The site on this putative lumazine-binding protein from Endozoicomonadaceae mixes charged glutamates and arginines with nonpolar valines, proline and phenylalanine. A binder has to cover the greasy patches without leaving nearby charges buried and unpaired. Here the binder is a 125-residue nanobody.

Target sequence: MSELASIEQLTTDYFRSLHEGDLETIRRLYHPACMLMCGDGRDINTMTMAQYLEVVSERVPPKEAGQPLFGSVVSIDLAGSETAMVKVNSAVQPRFFEDYLTLAKEAGAWKIVAKVYRVISS

Starting nanobody: EVQLLESGGGLVQPGGSLRLSCAASGRTSDIGSIGWFRQAPGKGREFVATILWDGGITYYGDSVKGRFTISRDNSKNTAYLQMNSLRAEDTAVYYCAAGLDKGFLYTKEKYYDYWGQGTQVTVSS

All structures and effects on binding described here are computed, not measured in a laboratory. Numbering is sequential along each chain rather than by an antibody scheme, and residues belong to the nanobody unless marked as the target's. Each design is made from, and compared with, the best so far, called the template.

Problem 1. Y59 in CDR2 touches target V60 and hydrogen-bonds to target E64, while K110 in CDR3 forms salt bridges with target E54 and E58. What does Y59P+K110P do?

Solution. The modelled interface deteriorates sharply, and no reliable pose emerges. Proline can replace neither side chain's polar bonds and may distort the backbone, but either substitution could be responsible.

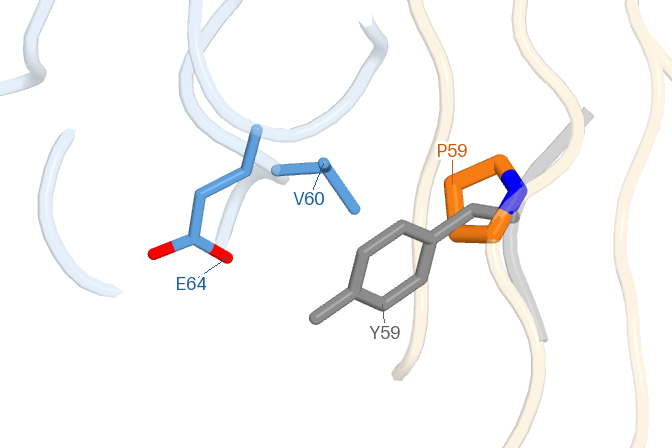
Y59P laid onto the earlier pose near target V60 and E64, with the old side chain gray, the new one orange and target residues blue. The close-ups each come from a single predicted structure, whose polar contacts are dashed; the text counts only contacts that most of the models share.

Problem 2. Y111 in CDR3 lies against target E58 and hydrogen-bonds to it. How does Y111V fare?

Solution. This one substitution makes the modelled interface deteriorate badly, leaving the pose uncertain. Valine is probably too short to reach the glutamate, and its side chain offers no hydrogen bond.

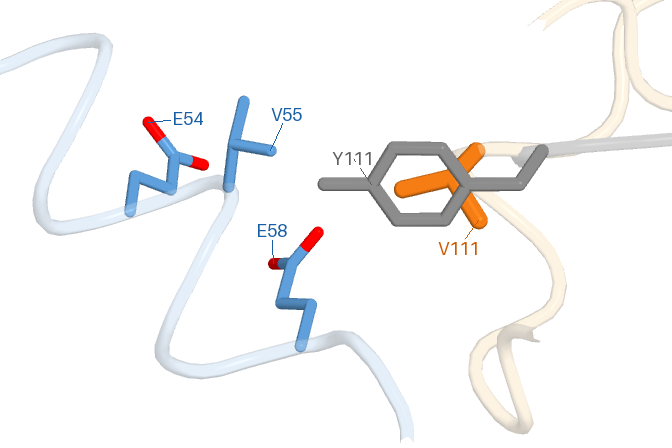
Y111V beside target E54, V55 and E58.

Problem 3. G103 in CDR3 only grazes target V92 and R95, and Y111 still bonds to target E58. What follows from G103L+Y111R?

Solution. The modelled interface improves, and this design becomes the template. L103 rests against target R95 and V119, and R111 forms a salt bridge with target E58, while K108 loses its own. L52 and I57 now meet target P94, I57 leaves target Q67, and F104 reaches target V55. Filling a gap with leucine and pairing arginine with an acid both plausibly help, though their shares cannot be separated.

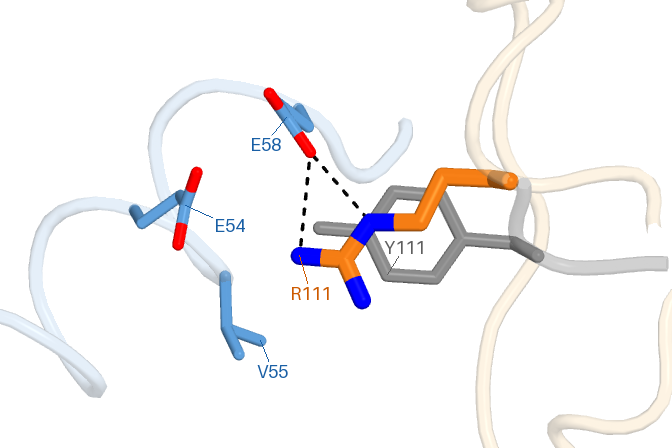
Y111R beside target E54, V55 and E58.

Problem 4. In CDR3, L105 touches target V60 and shares a backbone hydrogen bond with it, while Y106 lies along target E58 and R59. What about L105A+Y106H?

Solution. The modelled interface deteriorates markedly. Yet A105 keeps both interactions, and H106 still touches target R59, trading its packing against target E58 for a hydrogen bond to that residue's backbone. The smaller side chains may bury less surface, but the contacts hardly explain so large a drop.

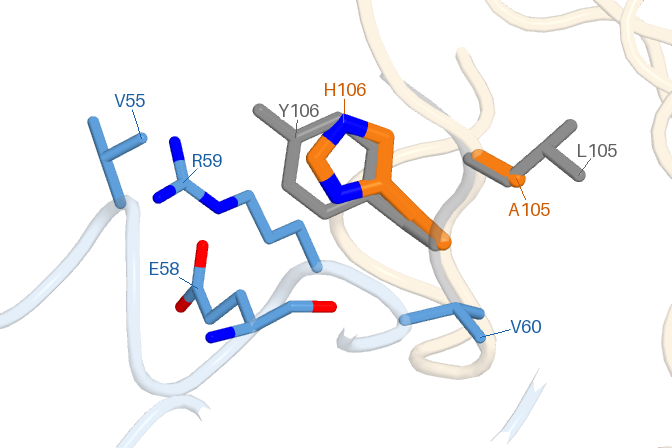
Y106H and L105A with target V55, E58, R59 and V60.

Problem 5. I57 in CDR2 contacts target P94, and F104 in CDR3 nestles among target V55, R59, V92 and F97. What is the effect of I57S+F104G?

Solution. There is a steep deterioration in the modelled interface, with no dependable pose. Both substitutions remove nonpolar bulk. Emptying the space around F104 looks costly, although this pair cannot establish that.

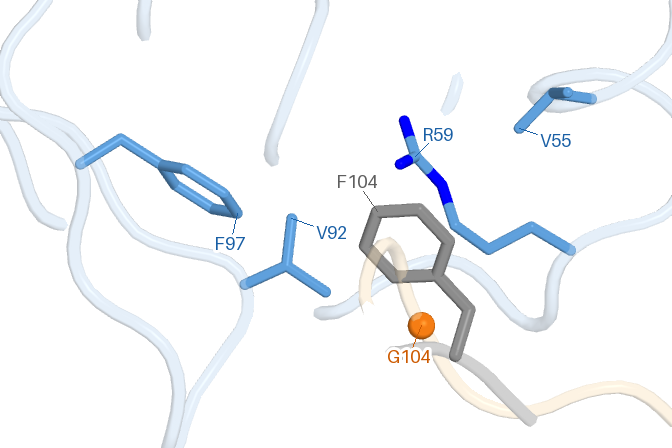
F104G amid target V55, R59, V92 and F97.

Problem 6. Y106 spans target E58 and R59, an acid and a base. How does Y106R compare?

Solution. The modelled interface deteriorates severely, and the nanobody cannot be placed with confidence. Arginine could in principle pair with the glutamate, but it gives up the aromatic ring and may be repelled by the target's arginine.

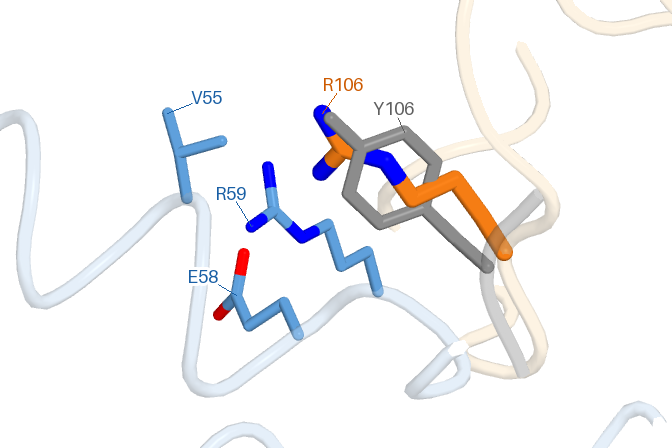
Y106R near target V55, E58 and R59.

Problem 7. F104 occupies the pocket lined by target V55, R59, V92 and F97. What happens with F104M?

Solution. Although methionine is also hydrophobic, the modelled interface deteriorates greatly and no trustworthy pose results. The pocket seems to prefer a flat, rigid ring to a flexible chain.

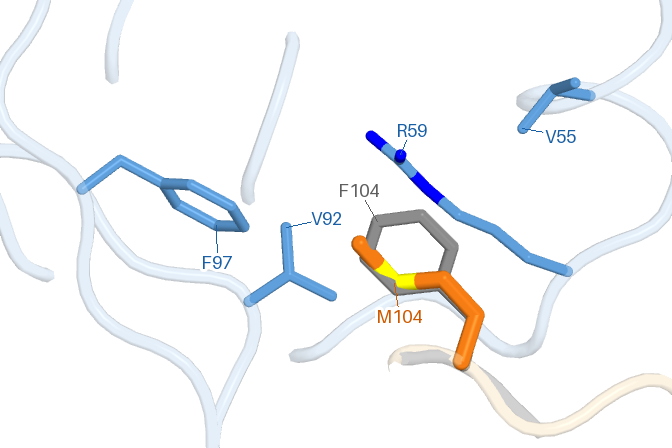
F104M amid target V55, R59, V92 and F97.

Problem 8. F104 sits in that same pocket, whereas Y112 in CDR3 has no consistent contact with the target. What does F104Y+Y112F bring?

Solution. An improvement in the modelled interface makes this the new template. Y104 keeps the same neighbours, and F112 stays clear of the target. The added hydroxyl may suit the pocket's polar edge, where later models show it bonding to target R59, but an indirect effect of F112 is also possible.

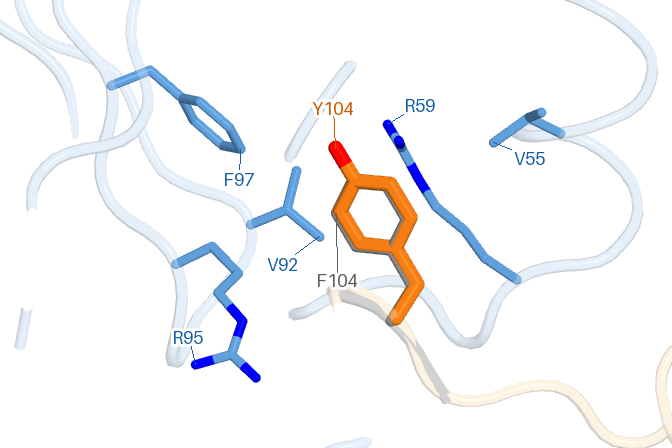
F104Y with target V55, R59, V92, R95 and F97.

Problem 9. D54 in CDR2, initially bonded to target S122, now holds target R95 through a salt bridge and a backbone hydrogen bond. Y106 lies along target E58 and R59. How does D54S+Y106L turn out?

Solution. The modelled interface deteriorates heavily, without a convincing pose. Serine lacks the charge and leucine the ring, and either loss might be enough.

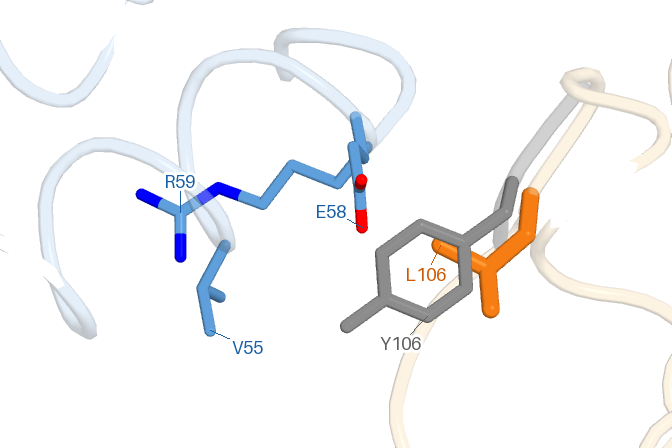
Y106L near target V55, E58 and R59.

Problem 10. L52 in CDR2 touches target P94. L103 contacts target R95 and V119, with a backbone hydrogen bond to the arginine. What comes of L52I+L103F?

Solution. Here the modelled interface deteriorates substantially. Both new side chains keep their neighbours, and I57 gains target Q93, but the backbone bond at 103 disappears along with both of D54's links to target R95. The altered shapes may nudge the loops away from their polar pairings.

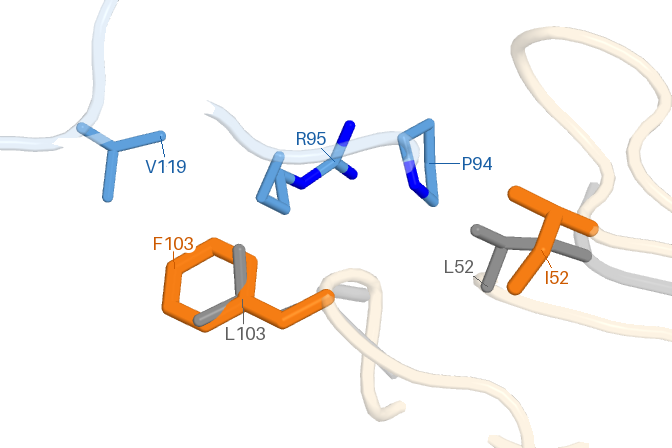
L103F and L52I with target P94, R95 and V119.

Problem 11. G55 in CDR2 just brushes target P94, while Y106 covers target E58 and R59. What is the result of G55K+Y106W?

Solution. The result is a large deterioration of the modelled interface. W106 keeps both neighbours, K55 only skims target S122, and Y104 gains packing and a hydrogen bond with target R95. However, D54 loses its hold on that arginine, and I57 leaves target P94. Lysine's charge or tryptophan's bulk may be displacing CDR2.

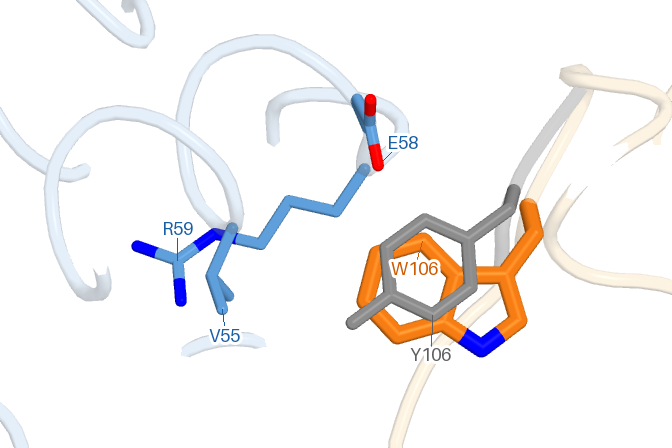
Y106W near target V55, E58 and R59.

Problem 12. In the template, I57 lies against target Q67 and P94. What does I57F change?

Solution. The modelled interface improves, so F57 is carried forward. Its ring keeps both contacts and adds target A65 and Q93, bridging the end of a helix and a separate loop. This broader coverage apparently outweighs the loss of D54's backbone hydrogen bond to target R95.

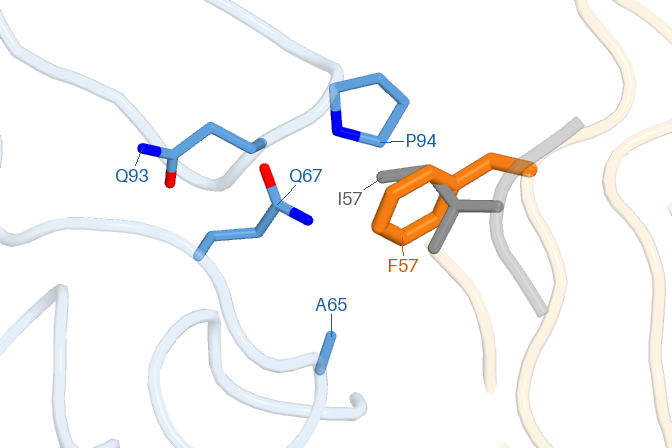
I57F with target A65, Q67, Q93 and P94.

Problem 13. D54 has a salt bridge with target R95. How does D54N perform?

Solution. With this substitution alone, the modelled interface deteriorates sharply. N54 makes only glancing contact with the arginine. Since asparagine is about the same size as aspartate, the missing negative charge is the likely cause.

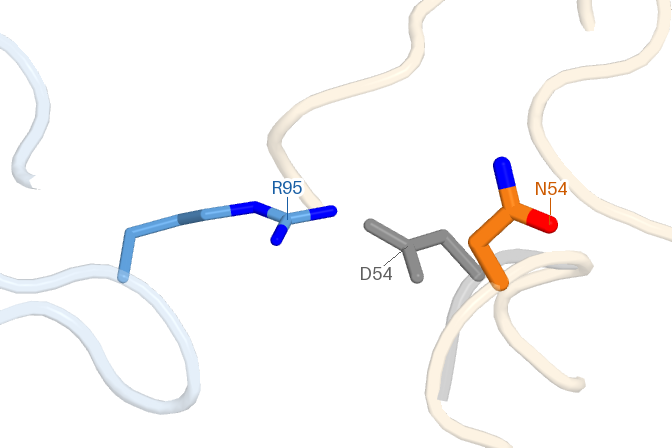
D54N beside target R95.

Problem 14. D54 pairs with target R95, and Y106 rests on target E58 and R59. Where does D54G+Y106L lead?

Solution. It leads to a modelled interface that deteriorates considerably. G54 has no lasting contact, and L106 retains only target R59. F57 also slips from target A65, and L103 from target V119, suggesting that the loosening spreads beyond the substituted positions.

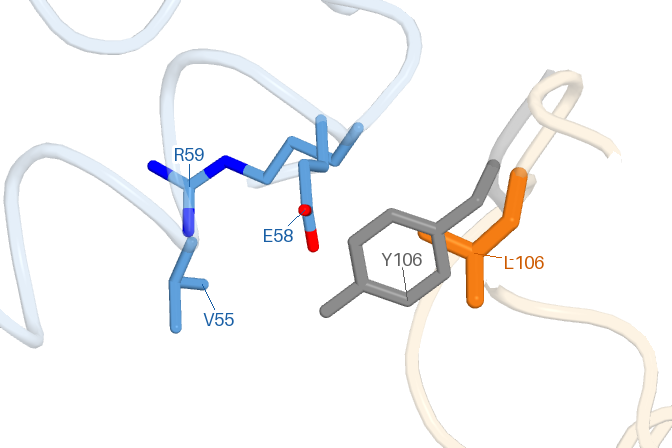
Y106L near target V55, E58 and R59.

Problem 15. L103 contacts target R95 and V119 and makes a backbone hydrogen bond to the former. R111 touches target V55 and forms a salt bridge with target E58. What about L103N+R111T?

Solution. The modelled interface deteriorates by a wide margin. N103 merely grazes target P94 and R95, T111 scarcely reaches target E58, and F57 loses target A65 and Q67. Polar asparagine probably covers the valine poorly, while threonine, like valine earlier at 111, seems too short. Their separate costs are unknown.

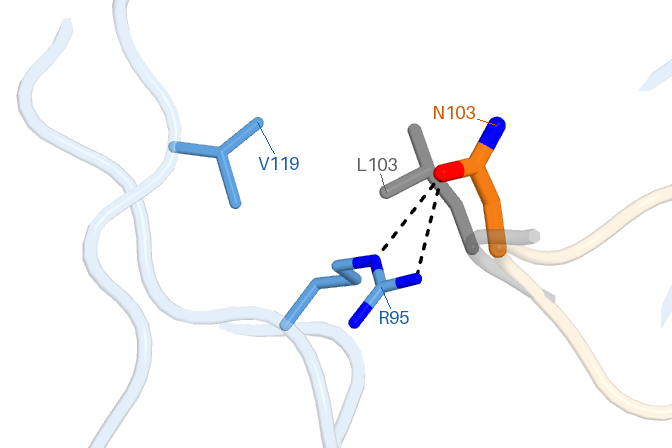
L103N with target R95 and V119.

Problem 16. Y59 leans against target V60 and E64. What does Y59D do?

Solution. The modelled interface deteriorates strongly. D59 keeps no regular contact, and F57 loses target A65. Aspartate probably lacks the reach to cover the valine and may be repelled by the glutamate.

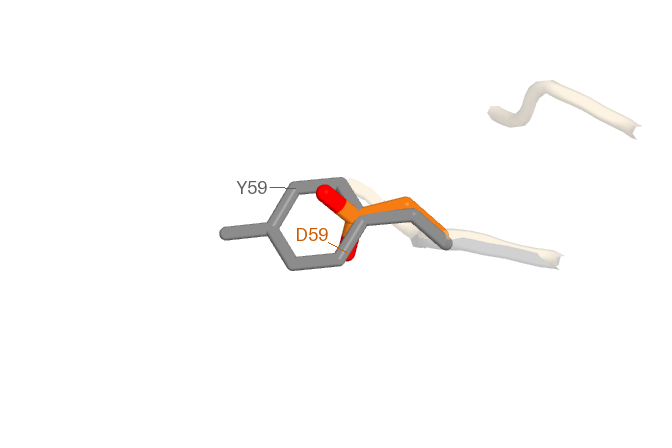
Y59D, with the old binder laid onto the new pose.

Problem 17. D54 pairs with target R95. Y104 sits among target V55, R59, V92 and F97 and hydrogen-bonds to that R59. How does D54E+Y104E fare?

Solution. The modelled interface deteriorates drastically, and the pose becomes unreliable. Putting a charge in the largely nonpolar pocket is a likely cause, though the longer acid at 54 may also fit poorly.

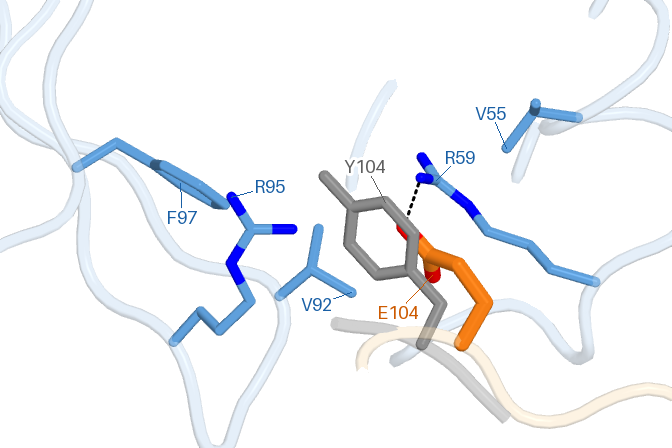
Y104E with target V55, R59, V92, R95 and F97.

The best design overall is design 12, which carries I57F+G103L+F104Y+Y111R+Y112F. Its modelled interface improves greatly on the starting one and is predicted with confidence.

Final nanobody: EVQLLESGGGLVQPGGSLRLSCAASGRTSDIGSIGWFRQAPGKGREFVATILWDGGFTYYGDSVKGRFTISRDNSKNTAYLQMNSLRAEDTAVYYCAAGLDKLYLYTKEKRFDYWGQGTQVTVSS

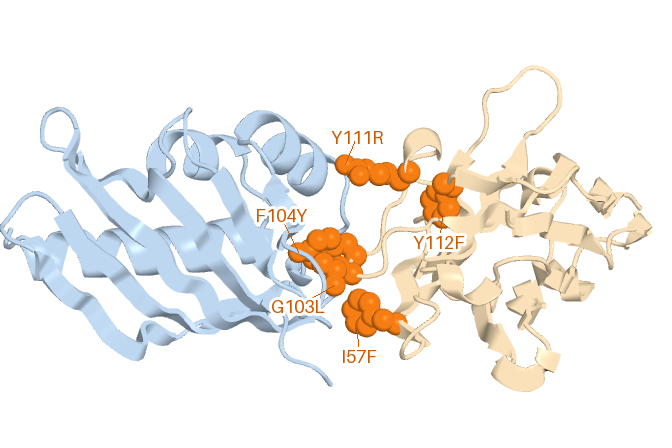
The final complex, with the target pale blue, the nanobody pale orange and side chains that differ from the start as orange spheres.

The predictions favor aromatic rings at the heart of this interface: tyrosine or phenylalanine at 104 in the pocket of target V55, R59, V92 and F97, tyrosine at 106 along target E58 and R59, tyrosine at 59 against target V60 and E64, and phenylalanine at 57 across target A65, Q67, Q93 and P94. The best model also has leucines at 52, 103 and 105 covering target P94, V119 and V60, with backbone hydrogen bonds from CDR3 to target V60 and R95, although these leucines are never tested singly.

Around this core, the predictions favor complementary charges: aspartate at 54 for target R95, and long basic side chains at 110 and 111 for target E54 and E58. They argue against neutralizing 54, shortening 111, or exchanging the rings at 59, 104 and 106 for charged or aliphatic side chains. Extra bulk is predicted to help where it covers more target surface, as at 57, but calls for caution wherever it might break the salt bridge to target R95.